# Mutating a minibinder against a Geomonas TlpA family protein

The target was a TlpA family protein disulfide reductase from Geomonas.

Target sequence: MKSLKKTWRQLFALLVLCSAFAGGCVESSAPVSGKVAPAISGNDVSGEFFSLGQQKGKLVVLYFWSRKCCGDSLRLLDALAQKYGYRGLSVVGIEAGSATNDVLSFVKDAGIRFVILSDEHGMLSRMYQVAGFPTIFLIGQDGDVQRKISGEVRSDQLEKLVVQLLPR

Starting binder: QDEFAYYSRKYQLFNKYVEQPRPENKRKARELIRELESRPDSPAARYFKRAFREHARHAFGDSFLDLR

This is the structural model for those sequences.
């Protein structure tokens, strides 16, 4: 009996660790060095050209995600993009690990309208040093990283950060 | 050994040239494409070469990809 209970607690602890690792802790808003965000360019999953450099003048929410864990937030991000687009918010999603057509089908089925790129082999994720999903970068109007948020973030917390960084 | 680091640096450099379009930077961008096209295939090479071609086509038109 003690051995079974000990094993069950170890299995539960491993499941909690896996969940914590997959969900991660929200990294607090540490002071950002003002580093220029690494360049992103190429066609999105719809075949339209995208460049992060062309987003200068806008606040960019750059969302690194995977279909396997964290596609559920896409609709909340789509609502954010619609709500603040007129104030200069741009939302860009980077899906890691899936081929372009699979990502296109997924985001069309979810009704997502903001730009989505496929990072099938993790090259963009590696360039941004993304260790887990989801990860959000808030990129200021000058192209410098303002915030990095690792793990899940509440939609109201993200909206507050966006409003703070948007021009009046 | 680290093809990712090589391509990532060249990709950032290419984006810098395209953001400031002048004859010198257009020439440097073309030379960079020639360098990258001459390299063997790999997953990193295929990703970055495709991104370069897509960006070059957008910034300079289809004739930019004529490497002759």
């Amino acid at each position: 009996m003690k051995s079974l209970k000990k094993t069950w607690r170890q299995l539960f602890a491993l499941l909690v660790l896996c969940s914590a690792f997959a969900g991660g802790c929200v990294e607090s808003s540490a002071p950002v060095s003002g580093k220029v965000a690494p360049a992103i360019s190429g066609n999105d999953v719809s075949g339209e050209f995208f460049s992060l450099g062309q987003q200068k003048g806008k606040l960019v929410v750059l969302y690194f995600w995977s279909r396997k864990c964290c596609g559920d937030s896409l609709r909340l991000l789509d609502a954010l993009a619609q709500k603040y687009g007129y104030r200069g918010l741009s939302v860009v999603g980077i899906e890691a690990g899936s081929a372009t057509n699979d990502v296109l089908s997924f985001v069309k089925d979810a009704g997502i309208r903001f730009v989505i790129l496929s990072d099938e082999h993790g090259m963009l994720s590696r360039m941004y040093q993304v260790a887990g999903f989801p990860t959000i970068f808030l990129i200021g109007q000058d192209g410098d990283v303002q915030r990095k948020i690792s793990g899940e973030v509440r939609s109201d917390q993200l909206e507050k950060l966006v409003v703070q960084l948007l021009p009046r | 050994q680290d093809e990712f680091a090589y391509y990532s640096r060249k990709y950032q450099l290419f984006n810098k040239y395209v953001e400031q379009p002048r004859p010198e930077n257009k020439r440097k961008a073309r030379e960079l494409i020639r360098e990258l096209e001459s390299r063997p295939d790999s997953p990193a090479a295929r990703y970055f070469k495709r991104a370069f071609r897509e960006h070059a086509r957008h910034a300079f038109g289809d004739s930019f990809l004529d490497l002759r």

All structures and binding effects here were computed, not measured.

## Step 1: N15D and H55A

Binder residues N15 and H55 both hydrogen-bonded to target S41, and touched target A39 and F49, respectively. Predicted affinity fell sharply, and the starting design stayed. D15 and A55 still reached A39 and F49, but both hydrogen bonds vanished, a plausible cause. Binder E19 also lost its salt bridge to target K56.

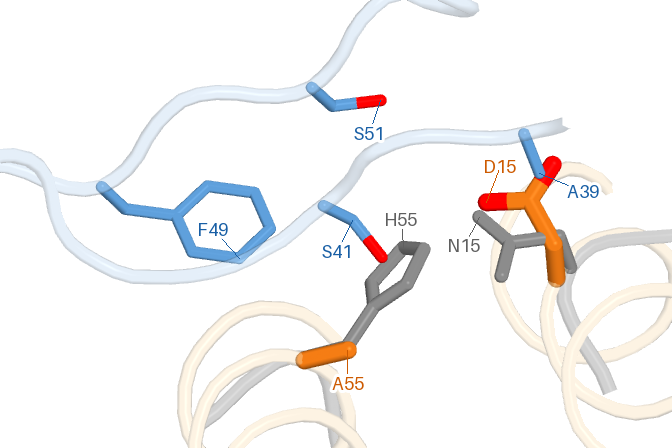
N15D and H55A near target A39, S41 and F49, with old side chains gray, new ones orange and target residues blue. The close-ups each come from a single predicted structure, whose polar contacts are dashed; the description keeps to bonds found in a majority of the models.

## Step 2: E19W and Y47R

E19 had paired with target K56, while Y47 lay against target M123 and L124. By the model, the variant was far less likely to bind, and it was dropped. It could not be placed reliably; a bulky tryptophan or a charge beside hydrophobic residues may have interfered.

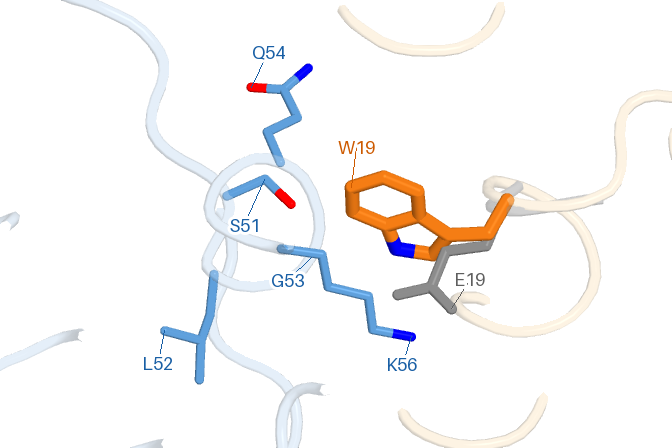
E19W, laid onto the earlier pose, near target G53, Q54 and K56.

## Step 3: N15L, A51N and H55V

All three positions met target S41, N15 and H55 through hydrogen bonds and A51 only lightly. Predicted affinity was much lower, so none was kept. L15 and V55 rested against S41, N51 grazed it, and binder Y11 lost a hydrogen bond to it. Nonpolar side chains probably left the serine hydroxyl short of partners.

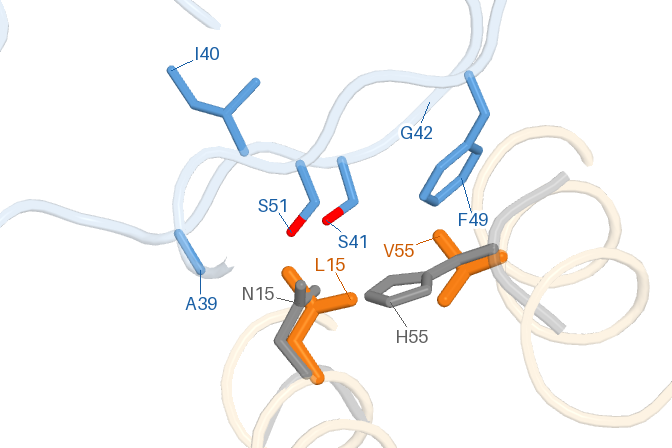
H55V and N15L around target A39, S41 and F49.

## Step 4: F4L, F48Y and E54I

F4 and F48 covered target M123 and M127, with F4 also reaching R126. E54 lay along target G42 and hydrogen-bonded to the N43 backbone. The variant was rejected as far less likely to bind in the model. No dependable pose emerged, though disturbed hydrophobic packing and isoleucine's lack of a polar group were both possible causes.

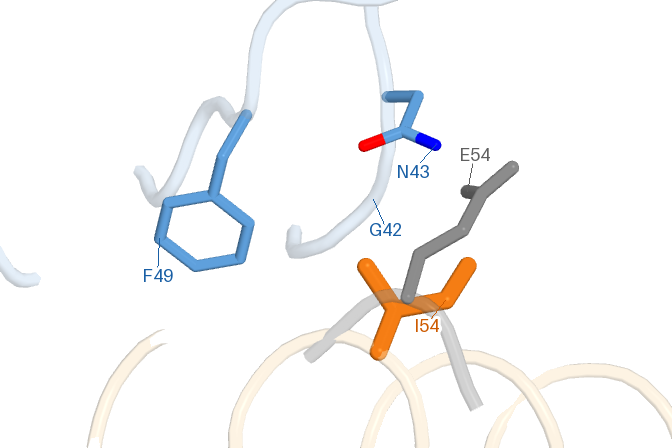
E54I beside target G42, N43 and F49.

## Step 5: R50K and E54Q

R50 had no lasting target contact, whereas E54 met target G42 and N43. Predicted affinity was essentially unchanged, and the start remained the best design so far. Binder Q54 kept the hydrogen bond to the N43 backbone, suggesting that this contact needed no negative charge.

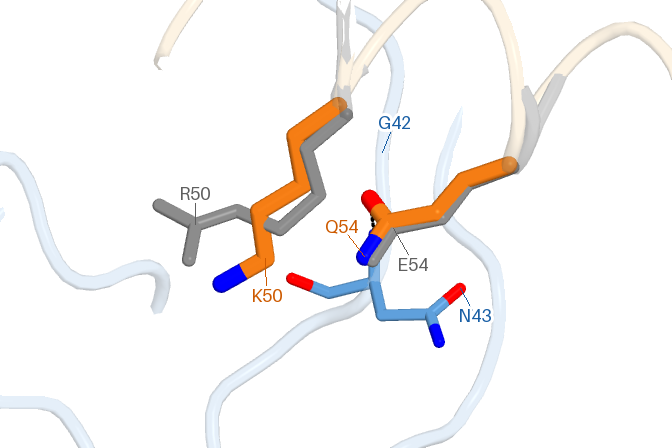
E54Q and R50K, with target G42 and N43.

## Step 6: F4Q, S8D and A51M

F4 sat on target M123, R126 and M127; S8 brushed M127, and A51 brushed target S41. Modelled binding became much less likely, and the mutations were discarded. The pose was uncertain, but polar glutamine and charged aspartate seemed poor partners for the methionines.

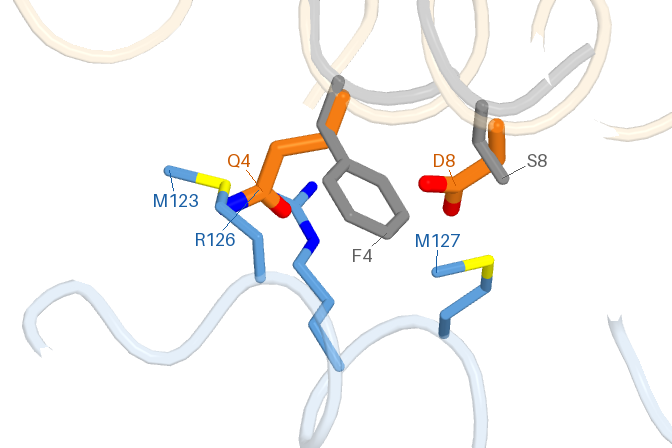
F4Q and S8D, laid onto the earlier pose, by target M123, R126 and M127.

## Step 7: D2Q and S8R

D2, in a loop, had no stable target contact, and S8 only grazed target M127. Predicted affinity was lower, so the start was retained. R8 leaned on M127, and the salt bridge from binder E19 to target K56 disappeared. Repulsion from target R126 was conceivable, but the contacts did not settle the cause.

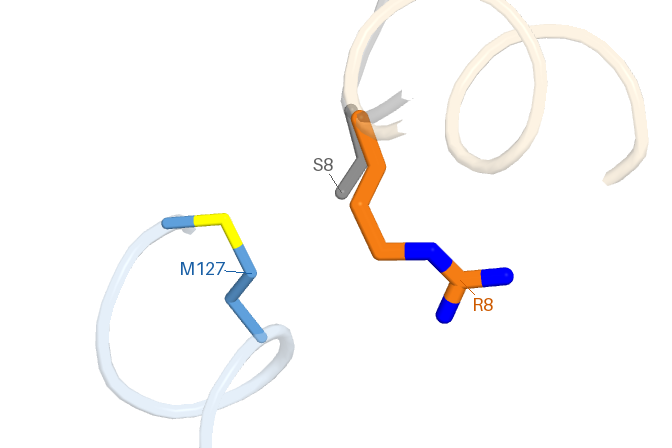
S8R next to target M127.

## Step 8: F4L, N15Q and F48N

Both phenylalanines contacted target M123 and M127, and N15 hydrogen-bonded to target S41. The model made this variant far less likely to bind, and it was set aside. It found no convincing placement, perhaps because the methionines had lost their cover from both rings.

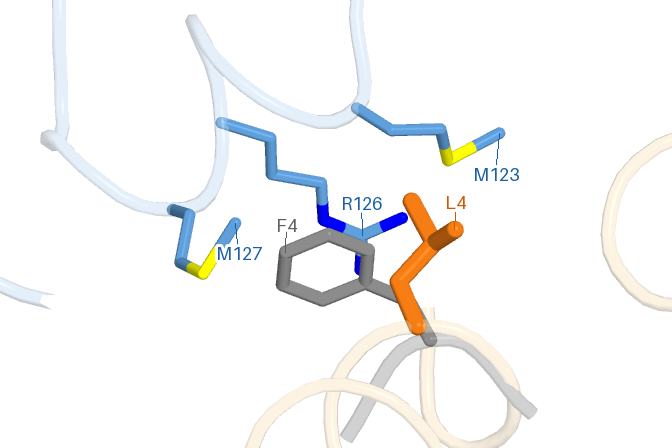
F4L, laid onto the earlier pose, against target M123, R126 and M127.

## Step 9: V18A, Y47S and E54Q

V18 made no regular target contact, Y47 touched target M123 and L124, and E54 met target G42 and N43. Predicted affinity rose, making this the best design so far. S47 still touched M123, binder Q54 kept the backbone hydrogen bond, and binder Y11 shifted its packing from target I40 to M123. Binder A44 left M123, and E19 lost its salt bridge, which was apparently dispensable. Since E54Q had looked neutral alongside R50K, Y47S or V18A may have mattered more, though neither was isolated.

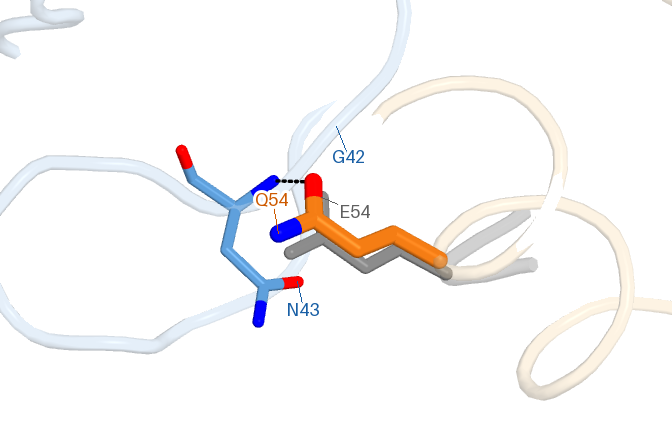
E54Q beside target G42 and N43.

## Step 10: S8P, E19D and Q54M

In the updated binder, S8 rested on target M127, E19 skimmed target G53, and Q54 bonded to the target N43 backbone. Predicted affinity dropped steeply, leaving the step 9 design in place. No reliable pose was obtained. Proline could have distorted the first helix, and methionine lacked glutamine's hydrogen-bonding amide.

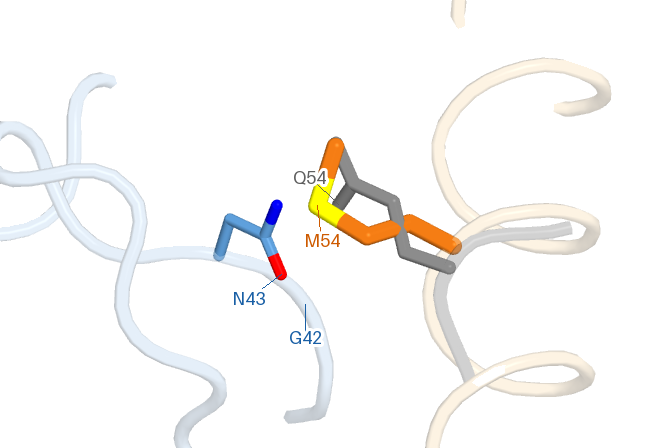
Q54M, laid onto the earlier pose, near target G42 and N43.

## Step 11: E19D and A44I

E19 only just reached target G53, and A44 no longer had a steady partner. The variant was more likely to bind, by the model, and both mutations were carried forward. D19 hydrogen-bonded to target S51 and settled against G53, while I44 grazed target R126. Binder H58 lost its hydrogen bond to target Q54. The shorter acid may have fitted this polar spot better, although I44 could also have contributed.

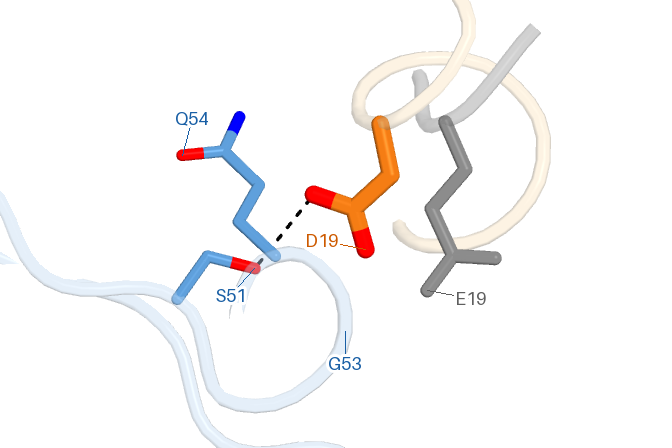
E19D among target S51, G53 and Q54.

## Step 12: Q20N, R22T and A51S

Loop residues Q20 and R22 had no persistent target contacts; A51 lightly touched target S41 and M123. Predicted affinity was higher, and all three mutations were kept. Binder S51 hydrogen-bonded to both the backbone and side chain of target S41, and binder S8 pressed against target M127. A small hydroxyl able to pair with S41 was the likeliest explanation, though untested alone.

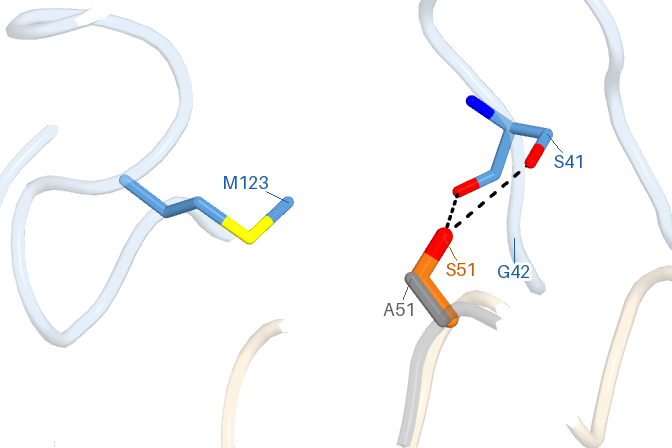
A51S near target S41, G42 and M123.

## Step 13: N15L and S51D

Binder N15 and S51 both hydrogen-bonded to target S41. Binding became far less likely in the model, so the step 12 design stood. The complex was too uncertain to read. Leucine could not replace the amide's hydrogen bond, and aspartate may have been costly to bury.

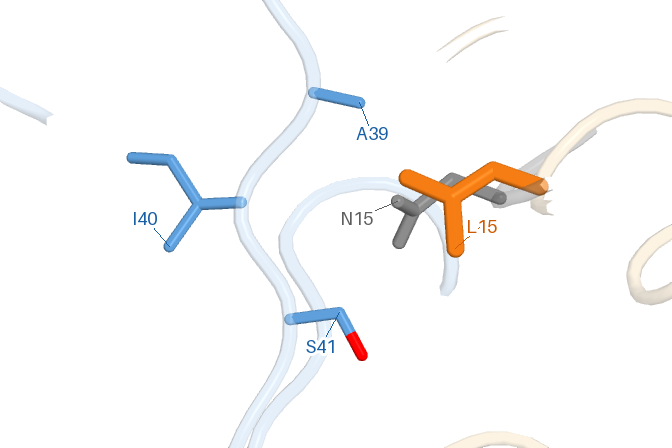
N15L by target A39, I40 and S41.

## Step 14: Q12F, S47T and H55T

Q12 touched target P38 and bonded to the A39 backbone, S47 met target M123, and H55 engaged target S41 and F49. Predicted affinity declined, and the mutations were dropped. Both threonines preserved the earlier contacts, including the hydrogen bond to S41, but F12 lay on target V36 instead, and binder S8 left target M127. Losing the A39 bond plausibly contributed.

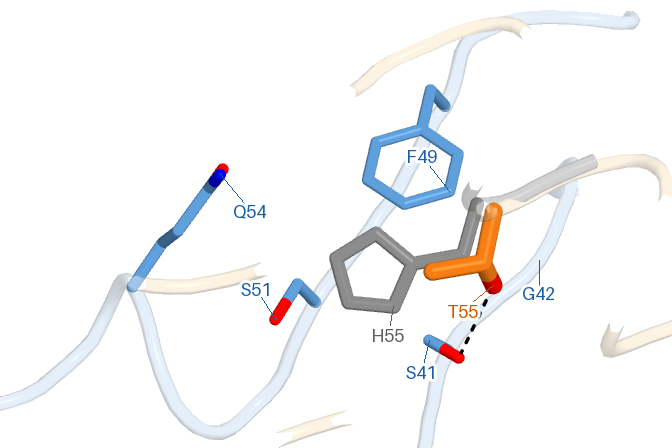
H55T near target S41, G42 and F49.

## Step 15: F4L, Q12F and I44S

F4 covered target M123, R126 and M127, Q12 bonded to target A39, and I44 brushed R126. The variant had much lower predicted affinity and was not kept. Its placement was unresolved; removing an aromatic ring and a hydrogen bond together may have loosened the first helix's hold.

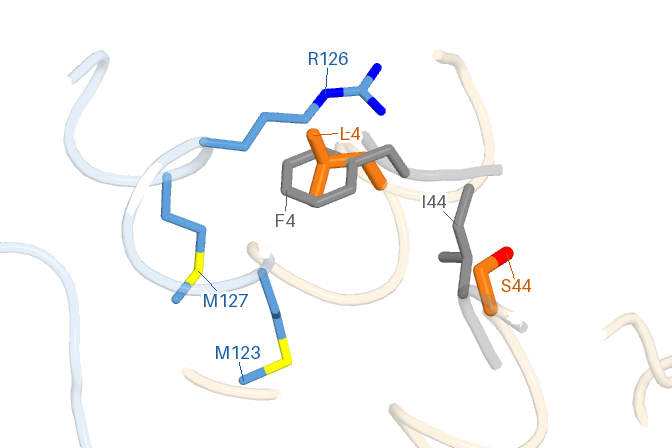
F4L and I44S, laid onto the earlier pose, by target M123, R126 and M127.

## Step 16: I33F, R50K and F52T

Neither I33, in the binder's second helix, nor R50 and F52, in its third, consistently touched the target. By the model, the variant was more likely to bind, and it became the best design so far. The new residues also lacked steady contacts, and binder S8 lost its packing with target M127. The interface did not explain the gain, which may have arisen within the binder's fold.

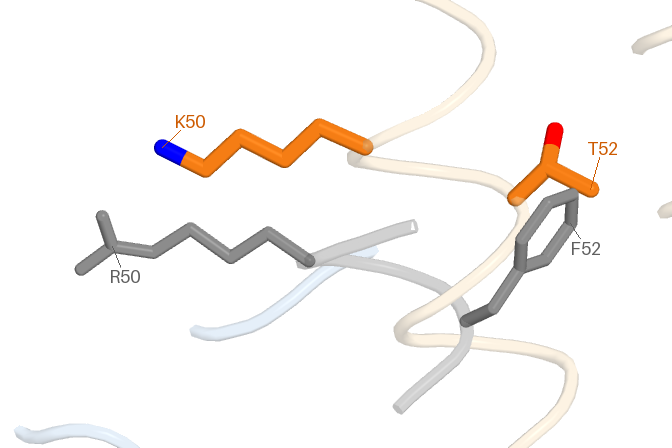
R50K and F52T, with no target residue close enough to draw.

## Step 17: F4G, Y11I and Q12M

F4 and Y11 lay against target M123 and M127, while Y11 and Q12 hydrogen-bonded to target S41 and A39, respectively. Predicted affinity was far lower, and the variant was rejected. No trustworthy pose remained, probably because aromatic packing and polar groups were removed together.

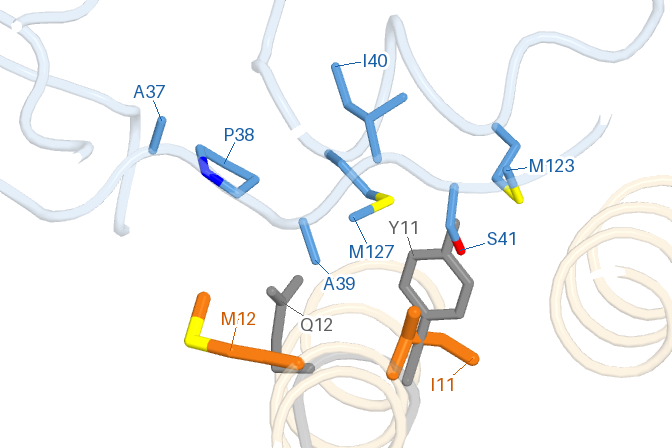
Y11I and Q12M near target A39, S41, M123 and M127.

## The final design and what the target favored

The step 16 design was best overall, with much higher predicted affinity than the start. It carried V18A, E19D, Q20N, R22T, I33F, A44I, Y47S, R50K, A51S, F52T and E54Q.

Final binder: QDEFAYYSRKYQLFNKYADNPTPENKRKARELFRELESRPDSPIARSFKKSTRQHARHAFGDSFLDLR

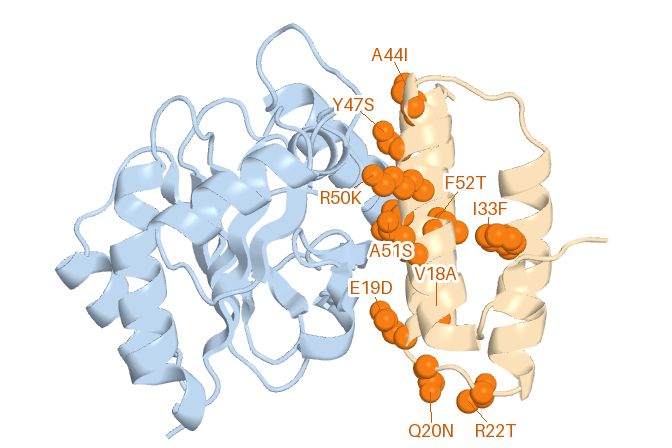
The final complex, with the target pale blue, the binder pale orange and side chains that differ from the start as orange spheres.

The predictions favored aromatic binder residues F4, Y11 and F48 over target M123 and M127, with a small serine sufficient at position 47. Around target S41, they favored hydrogen-bonding side chains: binder Y11, N15, S51 and H55. At the edges, binder Q12 and Q54 offered amides to the target backbone at A39 and N43, the short acid D19 bonded to target S51 and Q54, and binder H55 and H58 rested on target F49.

The predictions argued against replacing binder F4 or F48, putting nonpolar residues at positions 12, 15, 54 or 55, and placing a charge or proline at position 8. Each of those mutations came with others, so their individual costs remained inferences.